Substitutions in a minibinder against an Acetobacteraceae DUF3293 protein

The target was a DUF3293 domain-containing protein from Acetobacteraceae, possibly a single domain of it: MTSPLVAAYRRSTYEAAGAAARIGRRSAAVDALLARLGVWEGGFVTAWNPYSRPMPRGWNDRMLARLRETARRLPLVEGKGGAKGWQERHLLVGGDPRRIAVLAHRFRQVAIVAVRRGQAARLVMLRPQCPSGNRSSDLNRL

The starting design was a 66-residue minibinder: MSEEDPRFFIAMLAYFLENGMYDEMRSFAGAFSDEDWDDLFGSMSDEEQDELEDIMFALFDKEAEQ

Every structure and binding effect described here is a computational prediction, not a measurement.

Round 1 combined F41E and E63D in the binder, and affinity was expected to stay about the same. F41 had rested against the target's W59 and R62. The glutamate still touched R62, now with a salt bridge, and hydrogen-bonded to the backbone of W59, while the binder's L52 came into contact with that tryptophan. D63 preserved the salt bridge to target R53. New polar contacts may have offset the loss of the aromatic ring, but with no net gain the starting design was kept.

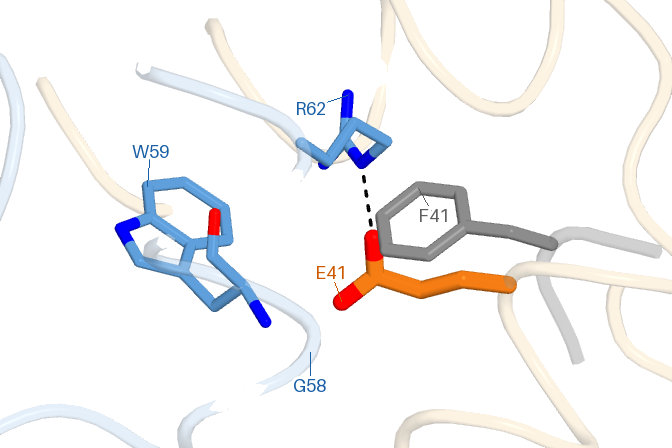
F41E near target G58, W59 and R62, with the old side chain in gray, the new one in orange and target residues in blue. Each close-up shows one of several predicted models, with close polar atoms joined by dashes; the text goes by what most predictions agree on, which may be fewer bonds.

Round 2 tried D34T, which was expected to enhance affinity. The aspartate, in the binder's third helix, had lain against target R57 and hydrogen-bonded to its backbone. Threonine stayed against R57 without that bond. These contacts do not explain the gain, though they suggest the hydrogen bond was dispensable. This became the best design so far, and T34 was carried forward.

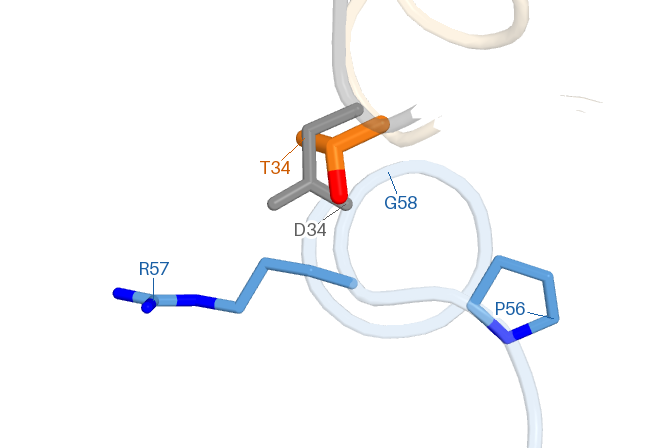
D34T beside target P56, R57 and G58.

In round 3, D61S and K62L together were expected to reduce affinity sharply. The variant could not be placed reliably on the target, so only the old contacts offer clues. D61, in the binder's fourth helix, had made a hydrogen bond to target Y51 and a salt bridge to R108, and had also touched Q129 and P131. K62 had only grazed target S132. Serine is short and uncharged, making D61S the likelier cause, although this pair alone could not establish that.

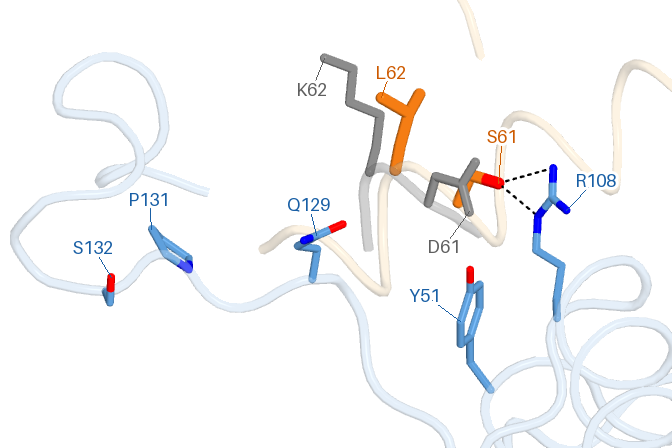
D61S and K62L with target Y51, R108, Q129, P131 and S132.

Round 4 made the single substitution E53D, and a large reduction in affinity was expected. E53, also in the fourth helix, had lain along target M63 and R66 and formed a salt bridge with the arginine. No dependable model of the new complex emerged. Aspartate has the same charge but one less methylene, so the side chain's reach and packing surface probably mattered here.

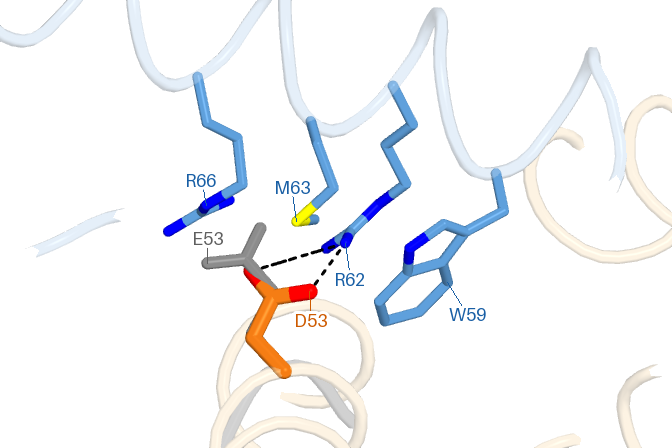
E53D among target W59, R62, M63 and R66.

Round 5 paired E53D with E65A, a combination expected to reduce affinity relative to the best design so far. This time there was a bound model, in which D53 still touched target M63 and bridged to R66 but no longer packed along the arginine. A65 gave up the glutamate's contact with target P131 and its hydrogen bond to S132. The binder's R26 also lost a hydrogen bond to the backbone of target P54. Why the pair fared less badly than E53D alone is unclear, but it showed that an aspartate could reach R66. Any cost of shortening may therefore lie in poorer packing.

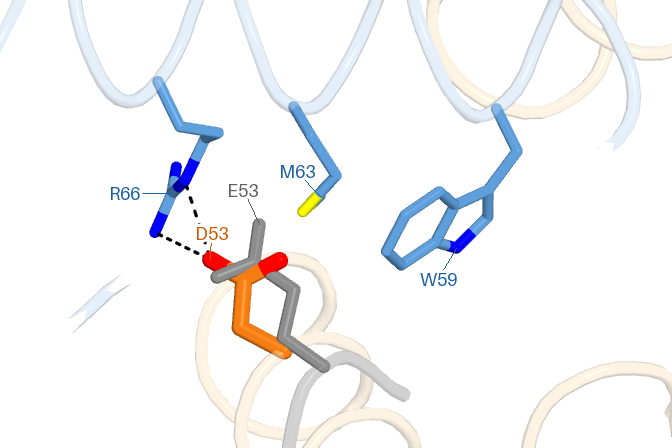
E53D with target W59, M63 and R66.

Q49L and E65A came in round 6, and they were expected to reduce affinity. Leucine sat against target R62 as glutamine had, though its side chain cannot hydrogen-bond, and A65 merely brushed P131. The binder's F41 gained contact with target G58, but W37 came away from G58 and W59, and R26 lost its bond to P54. The damage could have come from either substitution or from the looser fit around W37.

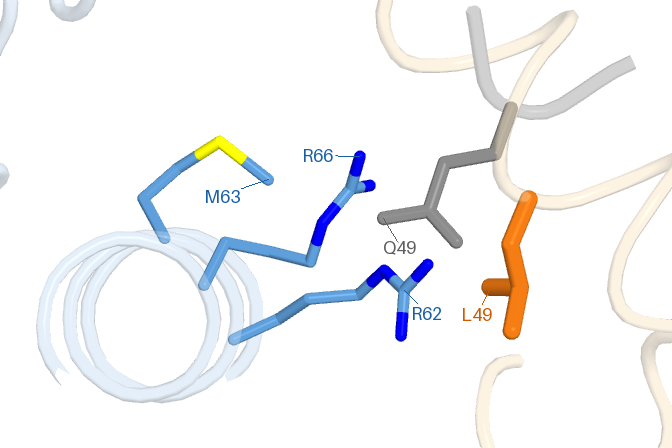
Q49L next to target R62, M63 and R66.

For round 7, the substitutions were F41A and E65D, and the expected result was reduced affinity. A41 still touched target R62 but not W59, and D65 held no consistent contact with the target. The binder's F60 traded contact with W59 for R53, E63 stopped packing against R53, and the bond from R26 to P54 was absent. Unlike the glutamate of round 1, alanine offered no polar interactions in exchange for the ring. That may have contributed, though its effect could not be separated from that of E65D.

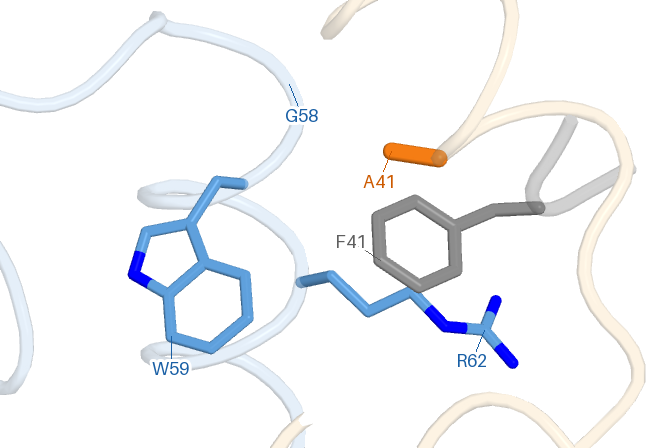
F41A near target G58, W59 and R62.

Round 8 tested D61E alone, which was expected to reduce affinity greatly. No reliable bound arrangement was found. Because the negative charge was retained, the result suggests that geometry mattered. Aspartate had engaged target Y51 and R108 at once, with Q129 and P131 close by, and an extra methylene may have pushed the carboxylate out of position.

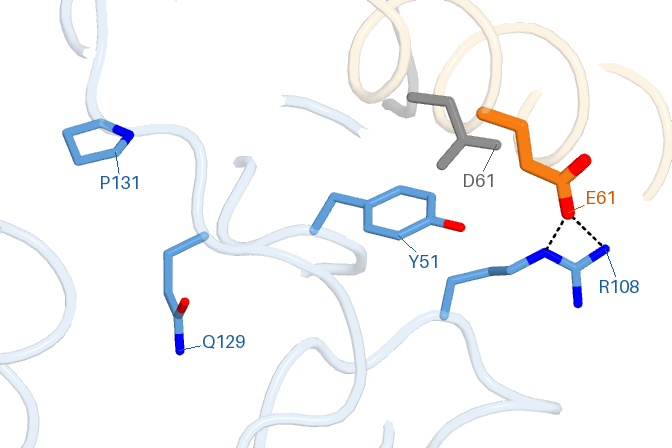
D61E with target Y51, R108, Q129 and P131.

Round 9 introduced T34N and D61L, with a steep reduction in affinity expected. The modelling did not settle on a complex. T34 had only leaned on target R57, whereas D61 had polar partners in Y51 and R108, neither of which a leucine side chain can bond with. D61L was thus the stronger suspect, without T34N being cleared.

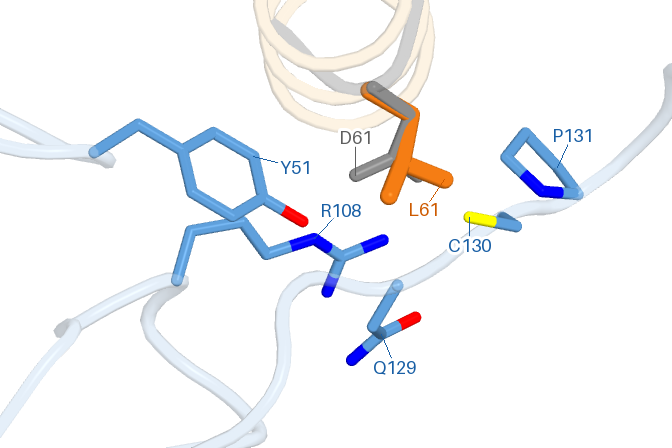
D61L, with the variant overlaid on the earlier design's pose, near target Y51, R108, Q129, C130 and P131.

In round 10, the binder received E63P and E65K and was expected to lose much of its affinity. Its position on the target was too uncertain to read new contacts. Proline removed the charge that had paired with target R53 and could have disrupted the end of the fourth helix. Lysine reversed the charge of a residue that had hydrogen-bonded to target S132. Either or both could have been responsible.

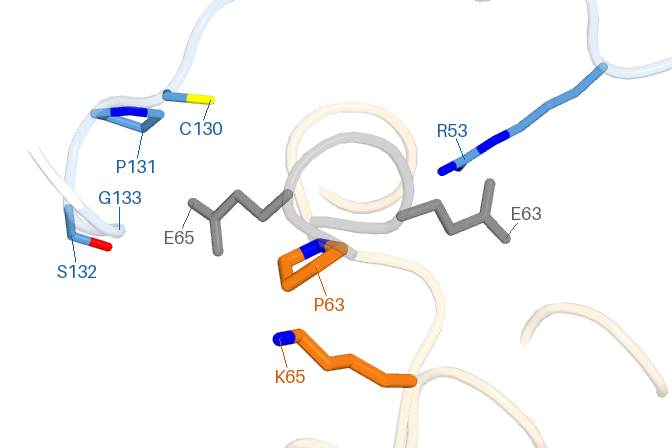
E63P and E65K with target R53, C130, P131, S132 and G133.

Round 11 brought F32E and T34I, which together were expected to reduce affinity. F32, in a binder loop, had made only glancing contact with target P56, and T34 had touched R57. Neither replacement stayed in contact with the target, and the binder shifted. Its D38 now met R57 and hydrogen-bonded to the backbone of G58, and F57 reached P50, while R26 moved away from R53 and P54 and W37 left G58. The new contacts apparently did not compensate, and neither substitution could be singled out.

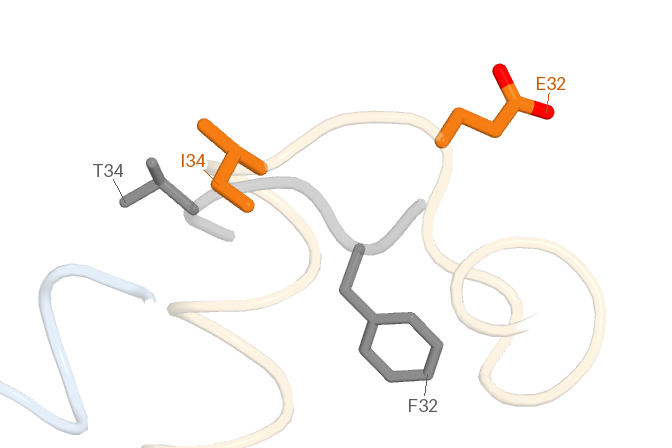
T34I and F32E, with the old binder overlaid on the new pose and no target residue close enough to be drawn.

With F57Q and D61L in round 12, affinity was expected to be greatly reduced. No trustworthy binding mode was obtained. The binder's F57 had packed against target W59, M63 and R108, a surface that a polar glutamine would probably cover less well. However, every earlier variant lacking D61 had also fared very poorly, so this round said little about position 57 itself.

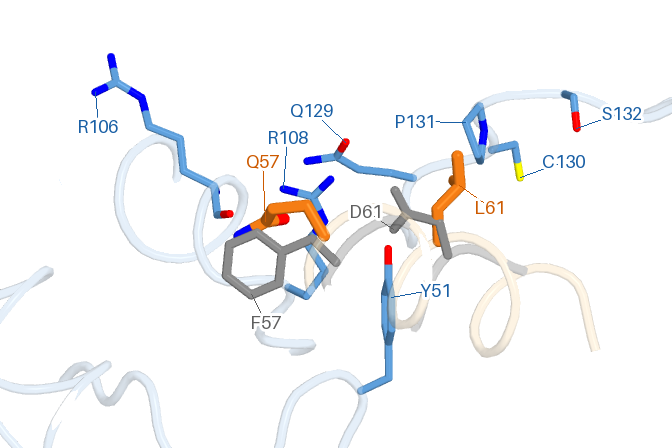
F57Q and D61L, with the variant overlaid on the earlier design's pose, near target Y51, R106, R108, Q129, P131 and S132.

Round 13 changed only E63Q, and this was expected to reduce affinity. The glutamate's salt bridge and packing with target R53 gave way to a backbone hydrogen bond with that residue. Glutamine is nearly the same size but neutral, which points to the charge as the useful feature. That reading fits round 1, where D63 kept the salt bridge and the design held level.

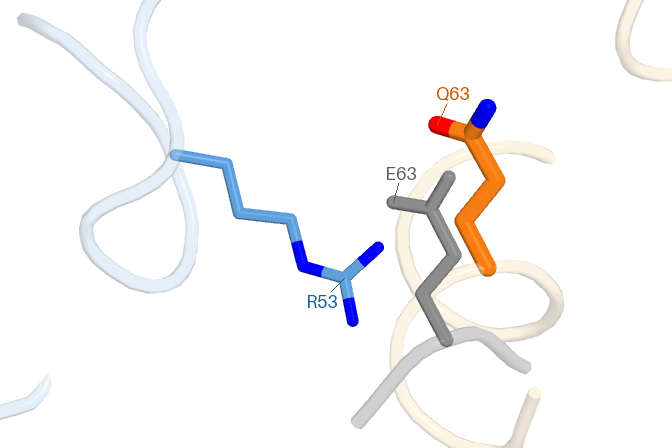
E63Q beside target R53.

Round 14 examined D61S by itself, and the expected reduction in affinity was large. As in round 3, there was no credible bound model, so K62L was not needed to produce that result. Serine probably could not take over the aspartate's combined hold on target Y51 and R108. Taken with D61E, this suggests that the site needed both a negative charge and the right length.

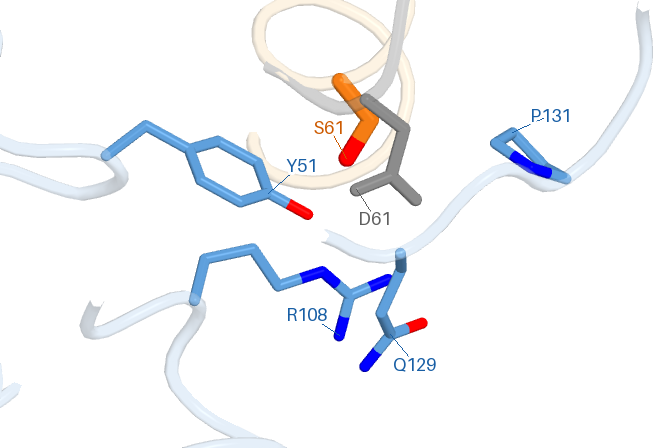
D61S, with the variant overlaid on the earlier design's pose, near target Y51, R108, Q129 and P131.

Round 15 combined T34E and F60L, which were expected to enhance affinity greatly. E34 lay against target R57 as threonine had, with no salt bridge seen, although an acidic residue is a plausible neighbor for arginine. L60 kept the phenylalanine's contacts with target P50, Y51 and M55 but no longer touched W59. Elsewhere, the binder's M56 reached M55, F57 reached P50 and R26 packed against R53, while E63 lost its packing on R53 but kept the salt bridge. The smaller leucine may have let the fourth helix settle more closely, but neither substitution was tested alone. Both were carried forward in the new best design so far.

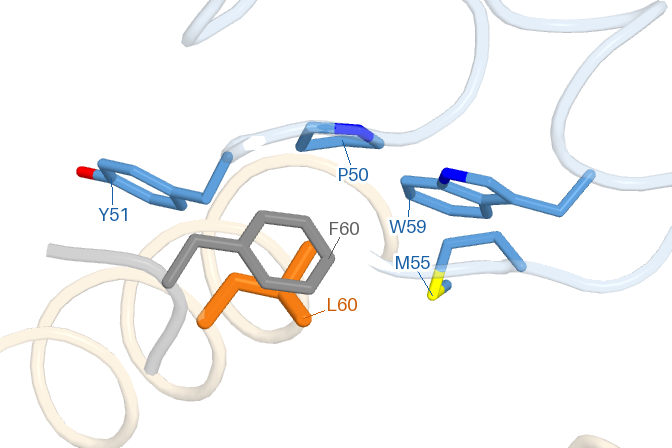
F60L among target P50, Y51, M55 and W59.

In round 16, M56F was expected to reduce affinity compared with that design. Phenylalanine touched target M55 and W59 just as methionine had, so the contacts alone give no explanation. A flexible methionine may simply fit there better than a rigid ring. M56 was retained.

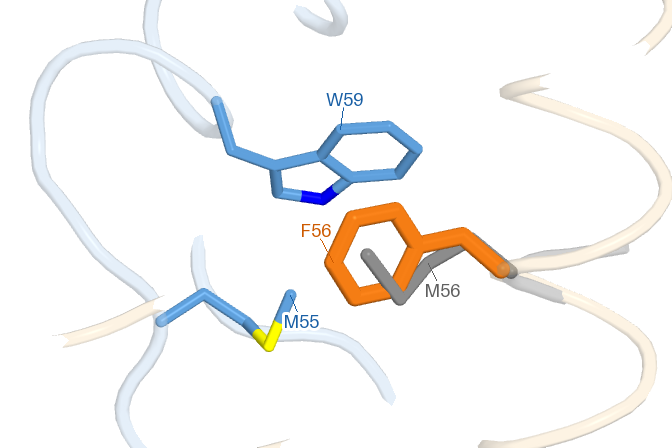
M56F against target M55 and W59.

The best design overall came from round 15 and differed from the start by D34E and F60L. Its interface was modelled with confidence, and its affinity was expected to be greatly enhanced over the starting design.

Its sequence was: MSEEDPRFFIAMLAYFLENGMYDEMRSFAGAFSEEDWDDLFGSMSDEEQDELEDIMFALLDKEAEQ

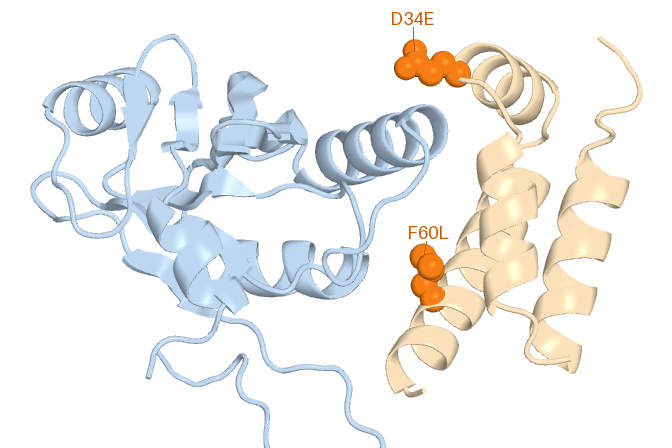
The whole final complex, with the target in pale blue, the binder in pale orange and the side chains that differ from the start as orange spheres.

For this target, the predictions favor a nonpolar binder face bordered by well-placed acidic residues. In the best model, binder W37, F41, L52, M56 and F57 gathered around target W59, with F57 also reaching P50, M63, F107 and R108, and L60 covering P50, Y51 and M55. Methionine was preferred to phenylalanine at 56, and leucine at 60 was favored together with glutamate at 34, beside target R57. Glutamate at 41 was tolerated alongside E63D.

The clearest preferences were aspartate at binder position 61 for target Y51 and R108, glutamate at 53 for M63 and R66, and a negative charge at 63 for R53. Binder D50 also paired with target R66, and Q49 hydrogen-bonded to R62. Every variant that changed E65 fared worse, but always with a second substitution, so its importance remains uncertain. The predictions argue against replacing D61, shortening E53 or neutralizing E63, and against assuming that aspartate and glutamate are interchangeable.